The target is a Weissella protein containing an IrrE N-terminal-like domain, and the binder is a 67-residue minibinder.

Target sequence, possibly one domain of the protein: MDFSELEERIDTQINAAGIGMVYEELEPYDPDIVFIREGKHPLIVINALSATGIPVVARKAHELSHVLDGDGSARSYTFSIGFKNSAERIANRGMVWRLAKIIYEDIPLENRNYYDFMNWFNLPSDFEAIVEESVRHA

Starting binder: NRMTREQKEDVVESQEAEKEAHRIFLRDVAEGRIENTPETQEEVEYREELIDAIENLIATVRARLAQ

Predicted structure:
Amino acid sequence: MDFSELEERIDTQINAAGIGMVYEELEPYDPDIVFIREGKHPLIVINALSATGIPVVARKAHELSHVLDGDGSARSYTFSIGFKNSAERIANRGMVWRLAKIIYEDIPLENRNYYDFMNWFNLPSDFEAIVEESVRHA
Amino acid sequence: NRMTREQKEDVVESQEAEKEAHRIFLRDVAEGRIENTPETQEEVEYREELIDAIENLIATVRARLAQ
């Protein structure tokens, strides 16, 4: 799937939220991060060399969702694909929702396949329930 | 865009603070101030993984500051 238009739409949302974004060539398994500091705009740092296999647009949407959907209790978040922490569960749901809303905005329900969504973004099976829900209701 | 020197310093500072917050949580569970239910044990494992990732990231960013 060509993600360039999807990424433009996500980048637009990041900019509209007043969030700074930088790319850095970190080590392959170093995480992306977002940090929220008092008196400064939030900053997303994307690892340009990420070896996680998750497309950059999904990782951006995840960090964006920490800023938009989070309860504001943490000063920084390190990207994690897991569901073991409530902040990550919220960000993972927001990521899937934001991507699905863009992808399926003009696609009728009968033409939606949530397994395709999981494959496009290389999402582990832990995501199945939230992806099915989000793709159905987008 | 790449991180400026100031942004790299901010990342190290914020990540050190995040790591300390995780360590405090882990200590509170270990010392019984937080009940260690199955849900809390999942949180413990997650925070242990995060501490390792944060230490690696800090090392990476510090190496870049030294260049």
């Amino acid at each position: 799937m060509d993600f360039s238009e999807l990424e433009e739409r996500i980048d637009t949302q990041i900019n509209a939220a007043g969030i700074g974004m930088v790319y850095e060539e970190l080590e392959p398994y170093d995480p992306d991060i977002v940090f929220i500091r008092e008196g400064k705009h939030p900053l997303i740092v994307i690892n340009a060399l990420s070896a996680t296999g998750i497309p950059v647009v999904a990782r951006k949407a995840h960090e964006l969702s920490h800023v938009l959907d989070g309860d504001g209790s943490a000063r920084s978040y390190t990207f994690s694909i897991g569901f073991k922490n409530s902040a990550e569960r919220i960000a993972n749901r927001g990521m899937v929702w934001r991507l699905a809303k863009i992808i399926y905005e003009d696609i009728p329900l009968e033409n939606r396949n949530y397994y395709d969504f999981m494959n496009w973004f290389n999402l582990p099976s832990d995501f199945e329930a939230i992806v099915e829900e989000s793709v159905r209701h987008a | 865009n790449r991180m400026t020197r100031e942004q790299k310093e901010d990342v190290v500072e914020s990540q050190e603070a995040e790591k300390e917050a995780h360590r405090i949580f882990l200590r509170d569970v270990a010392e019984g101030r937080i009940e260690n239910t199955p849900e809390t044990q999942e949180e413990v494992e997650y925070r242990e993984e995060l501490i390792d990732a944060i230490e690696n990231l800090i090392a990476t960013v510090r190496a870049r500051l030294a260049q």

The site is a hydrophobic patch on the target's strands (I33, F35, L43, V45), bordered by acidic E24 and D30, basic R37 and K40, and a stretch from S76 to E88. The binder covers it with two helices and its N-terminal loop.

All structures and binding effects here are computed, not measured. Each variant is built on the template, meaning the best design so far, and swaps always refer to binder residues.

## Variant 1: K8R

As a variant of the template, K8R is a weaker predicted binder. On helix 1, the lysine only grazes target E24, whereas arginine forms a salt bridge with it. However, binder M3 loses its backbone hydrogen bond to that same glutamate, and helix 2 loses some packing on target K84 and N85. The new bridge may cost more than it returns.

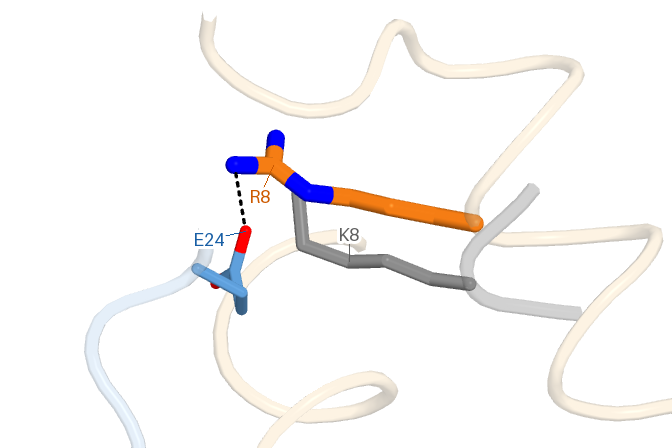
K8R beside target E24, with the old side chain in gray, the new one in orange and target residues in blue. These views use one predicted model apiece and draw its polar contacts as dashes; some don't hold up in repeat predictions, and the text doesn't count them.

## Variant 2: N1E, D10N, E18K, Y46E

Predicted binding goes sharply downward, and no reliable pose emerges. In the template, binder D10 pairs with target R37 and K40, binder E18 hydrogen-bonds to target S76, and binder Y46 lies against target K84 and N85 while bonding to E88. Neutralizing D10 and putting an acid beside E88 are both plausible causes.

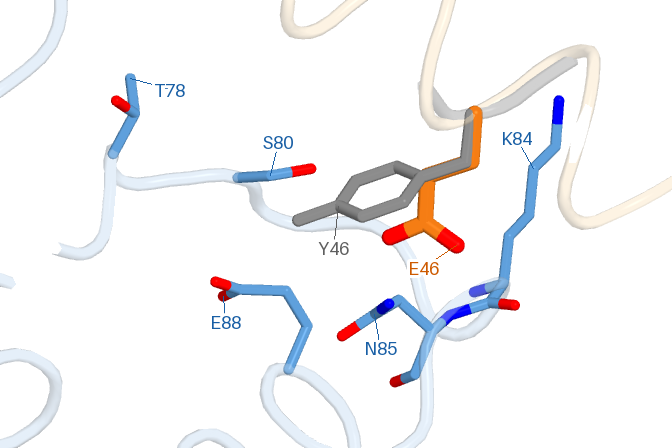
Y46E laid onto the earlier design's pose, with target T78, S80, K84, N85 and E88.

## Variant 3: N1S, Q7E, E42R, E55R

If tested, this set is expected to come out ahead of the template, so all four swaps are carried forward. Their own contacts hardly change. Position 1 keeps its backbone hydrogen bond with target Y23, position 7 still rests on target L43, position 42 still brushes target K84, and position 55 has no steady partner.

Elsewhere, binder Q15 gains packing on target I33, and binder Y46 leaves target S80. The altered charges may suit the target better, but the contacts don't explain the gain.

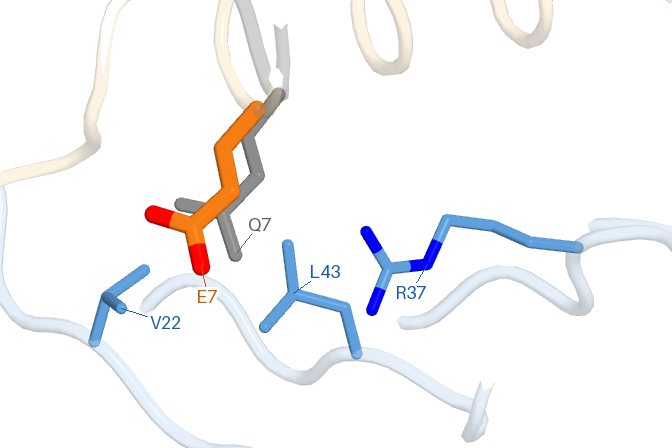
Q7E with target V22, R37 and L43.

## Variant 4: T60V

By the model's reckoning, T60V is a much weaker binder than the template. Valine is about the size of threonine and still touches target L26 from helix 2, but it lacks the hydroxyl that bonds to target D30. On helix 1, binder E6 also loses its salt bridge with target K40. The likely lesson is that D30 wants a polar partner.

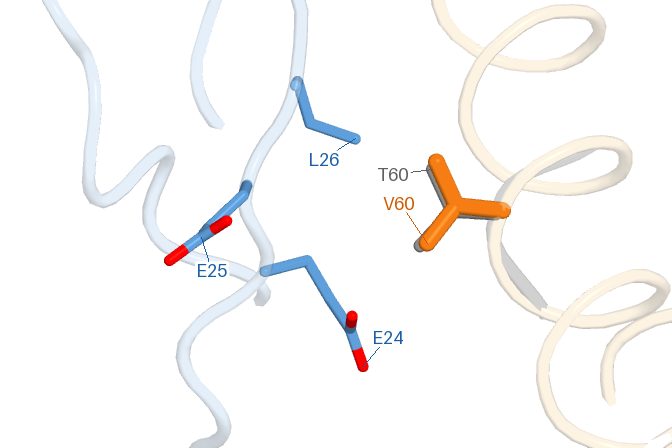
T60V with target E24, E25 and L26, the old binder laid onto the new pose.

## Variant 5: E39K, Y46R, L57F, R64E

Applied to helix 2, these swaps yield a far looser predicted binder, in a different pose. Position 46 trades target K84, N85 and E88 for a hydrogen bond to the backbone of target N122. Phenylalanine at 57 touches target D30 and P31, without leucine's hold on L26 and I33. R64E gives up a salt bridge to target E24 and a bond to the E25 backbone, plausibly through charge repulsion. Position 39 has little contact either way.

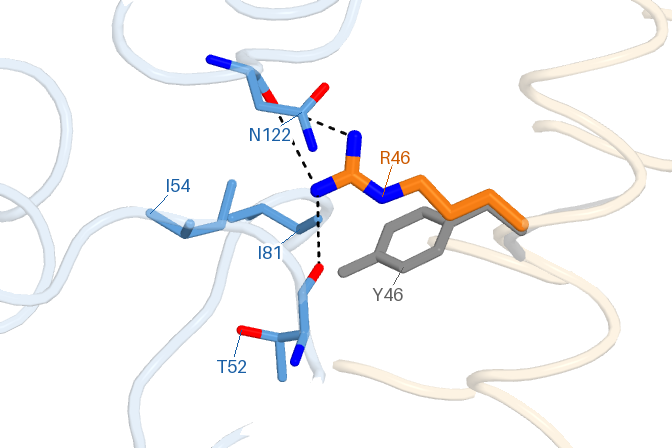
Y46R with target T52, I54, I81 and N122, the old binder laid onto the new pose.

## Variant 6: E13D

E13D makes the template a weaker predicted binder. Neither residue has a steady target contact, although binder L50 loses its packing on target T78. Aspartate is a poorer helix former than glutamate, so a less stable helix 1 is one possible reason.

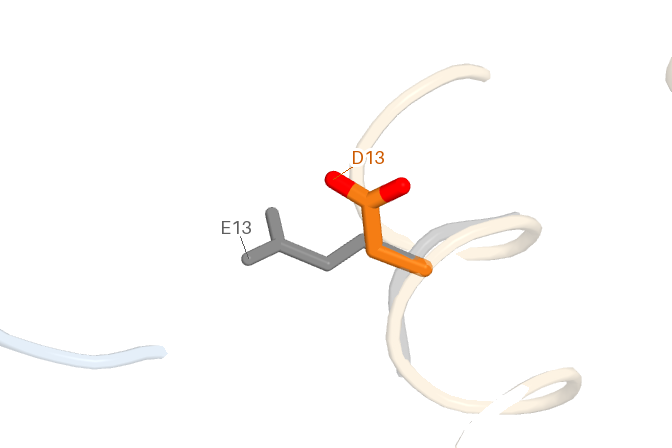
E13D, with no target residue close enough to draw.

## Variant 7: E48D

For E48D, predicted binding moves in neither direction, and the template keeps its glutamate. This helix 2 position has no lasting contact with the target before or after. The chemistry matches E13D, so the cost of shortening an acid seems to depend on where it sits.

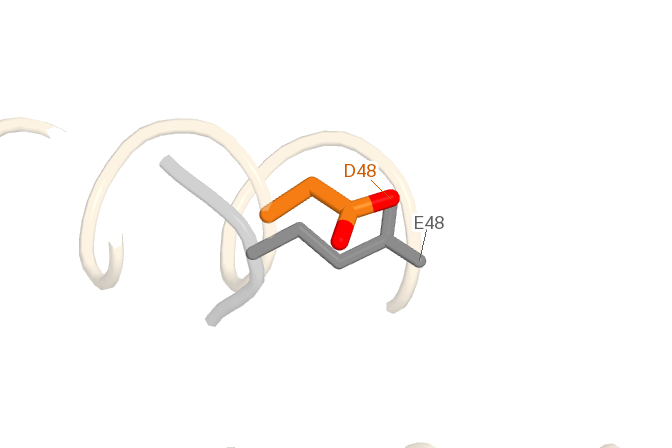
E48D, with no target residue within drawing distance.

## Variant 8: D10S, E49H, L57A, R64T

If tested, this combination is predicted to finish far behind the template, and it has no dependable pose. The swaps remove the side chains that form salt bridges to target R37 and K40 (from D10), K84 (from E49) and E24 (from R64). Alanine is also probably too small to fill leucine's place against target L26 and I33. Any of these losses could matter.

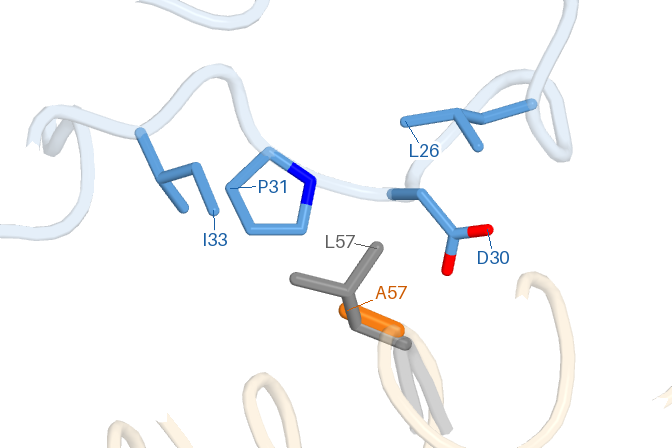
L57A laid onto the earlier design's pose, with target L26, D30, P31 and I33.

## Variant 9: S1M, E18M, T60K, R64H

The model rates this variant far below the template and cannot place it with confidence. Methionine cannot reproduce the hydrogen bond from binder E18 to target S76. Lysine at 60 might complement target D30 in charge, but may be too long for threonine's spot. Histidine at 64 lacks the reach and reliable charge that arginine offers target E24.

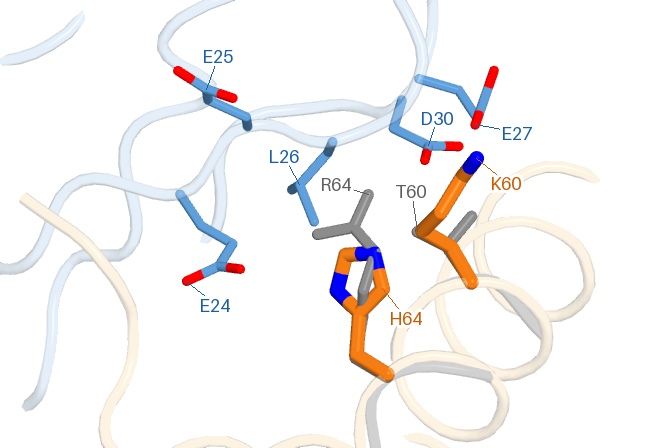
T60K and R64H laid onto the earlier design's pose, with target E24, E25, L26, E27 and D30.

## Variant 10: S1M, Q15Y, E18R, E43Y

Together these yield a much looser predicted binder with no settled pose. In the template, binder Q15 and E18 both hydrogen-bond to target S76, and binder E43 bonds to target N85. Replacing all three with bulkier residues may disturb both helices' polar contacts, though no single swap can be blamed.

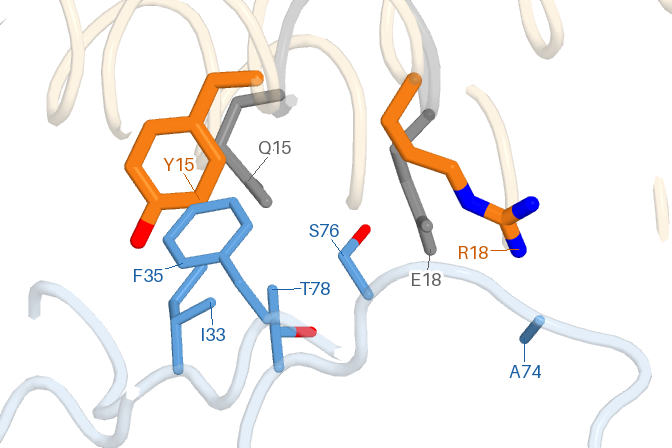
Q15Y and E18R with target I33, F35, A74, S76 and T78.

## Variant 11: R2K, E7D, E18N, L57R

This version of the template is a far weaker predicted binder, and its placement is uncertain. Binder R2 only skims the target, while the swaps at 7 and 18 shorten side chains that touch target L43 and S76. The most suspicious change is L57R, which puts a charge where leucine meets hydrophobic target L26 and I33.

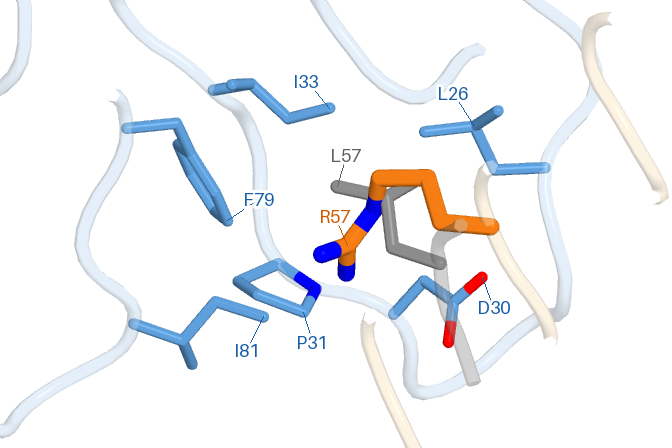
L57R with target L26, D30, P31, I33, F79 and I81.

## Variant 12: V11I, E39M, R42M, L57A

The computed direction for binding is steeply downward, with no trustworthy pose. Binder E39 and R42 have only glancing contacts in the template, which points toward the other two swaps. Isoleucine at 11 may crowd target I33 and F35, and alanine at 57 again removes most of a packing side chain.

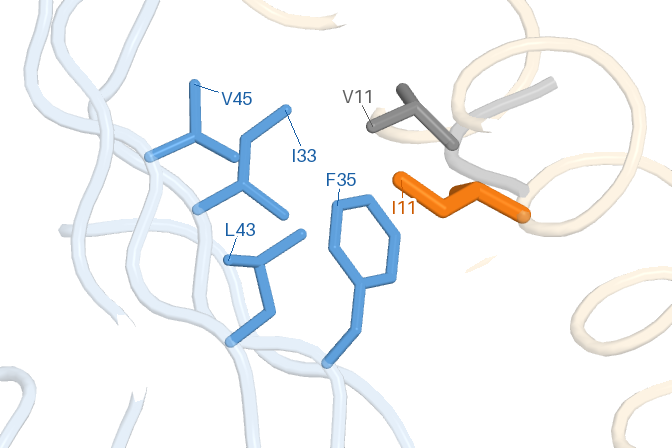
V11I with target I33, F35, L43 and V45.

## Variant 13: M3L, R47A, N56E, R64H

In a test, this set would be expected to trail the template badly. Leucine at 3 preserves methionine's contacts with target V22, E24 and V45, and position 47 has no steady partner. N56E, however, brings a negative charge close to target D30, and R64H reduces the salt bridge with target E24 to a hydrogen bond. A poorer match to this acidic edge is the likeliest explanation.

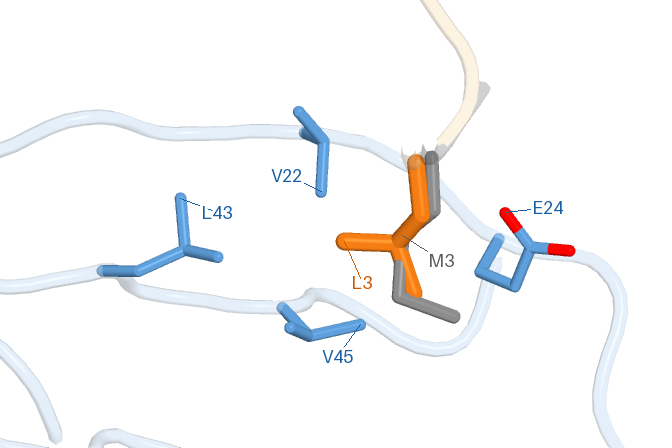
M3L with target V22, E24, L43 and V45.

## Variant 14: D10E, E18N, Y46I, L50N

By the model's reckoning, this variant binds about as well as the template, which stays unchanged. Glutamate at 10 keeps target F35 and the bridge to R37, though not K40. Asparagine at 18 bonds to the backbone of target S76. Isoleucine at 46 loses the bond to target E88 but rests on F83 and K84, and position 50 moves from target T78 to F83. The new contacts may offset the lost ones.

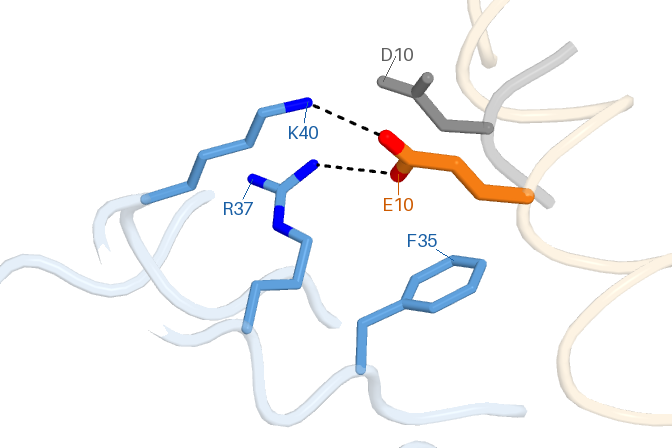
D10E with target F35, R37 and K40.

## Variant 15: Q15Y

Applied alone, Q15Y yields a tighter predicted binder and becomes the template. Glutamine touches target I33 and bonds to S76, whereas tyrosine lies against target F35 and L43, where its ring probably covers the hydrophobic patch better.

The pose shifts too. Binder V11 reaches target L43 and binder E18 reaches target F35 and R75, while binder M3 lets go of target E24 and V45. The same swap is part of variant 10, which shows how a group can hide a useful change.

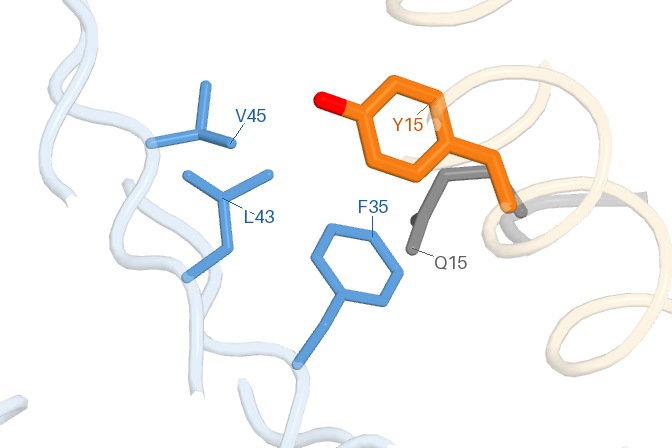
Q15Y with target F35, L43 and V45, the old binder laid onto the new pose.

## Variant 16: H22I, R42Y, E43T, N56Y

Predicted binding falls steeply, leaving no convincing pose. In the shifted template, all four original residues make hydrogen bonds: H22 to target S76, R42 to the target K84 backbone, E43 to target N85 and N56 to target D30. Isoleucine's side chain cannot make such a bond, and the other replacements probably have the wrong reach.

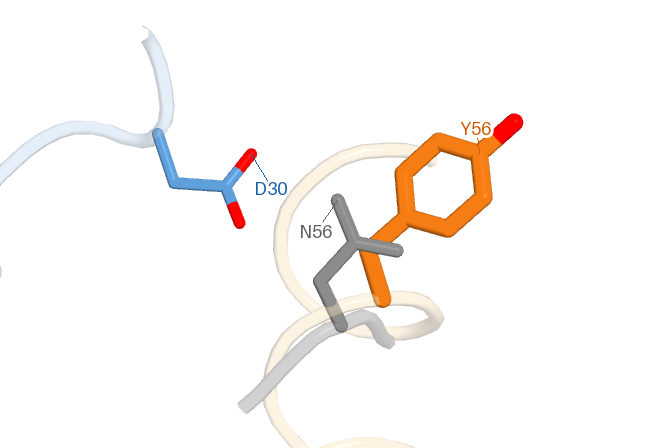
N56Y beside target D30.

## Variant 17: T37D

If tested, T37D is expected to come out level with the template, and it is not kept. This loop position has no steady target contact in either form. Elsewhere, binder E39 gains a salt bridge to target R89 while binder E18 loses one to target R75, among other changes that appear to cancel.

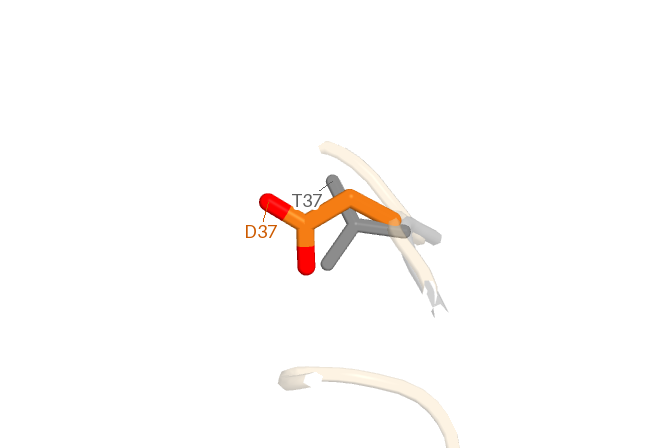
T37D, with no target residue near enough to show.

## What the target wants

The best design is variant 15, carrying N1S, Q7E, Q15Y, E42R and E55R. It is predicted to bind far better than the start, with a confidently modelled interface.

Final binder: SRMTREEKEDVVESYEAEKEAHRIFLRDVAEGRIENTPETQREVEYREELIDAIRNLIATVRARLAQ

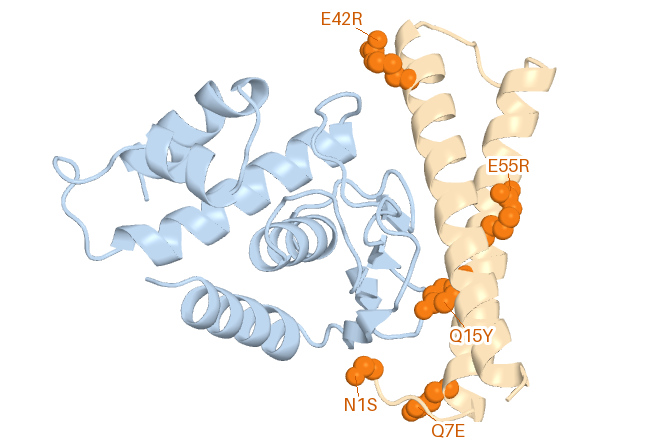
The final complex, with the target in pale blue, the binder in pale orange and side chains that differ from the start as orange spheres.

The predictions favor a hydrophobic center, with binder V11, Y15, I54 and L57 covering target L26, F35, L43 and V45. Tyrosine at 15 is the only gain traced to a single swap. Every variant that replaces L57 fares far worse, though always alongside other swaps.

Around that center, they favor matched polar partners: an acid at binder 10 for target R37 or K40, a hydrogen-bonding residue at 18 for target S76, and arginine at 64 for target E24. Binder H22, R42, E43 and N56 add further hydrogen bonds, while 46 and 50 show some room for change. All of this rests on grouped swaps. Threonine at 60 has direct support, although its bond to target D30 belongs to the earlier pose.

The predictions argue against an acid facing target D30 or E24, a small or charged residue at 57, and stripping several polar contacts at once. They also disfavor K8R, E13D and especially T60V, however conservative those swaps look.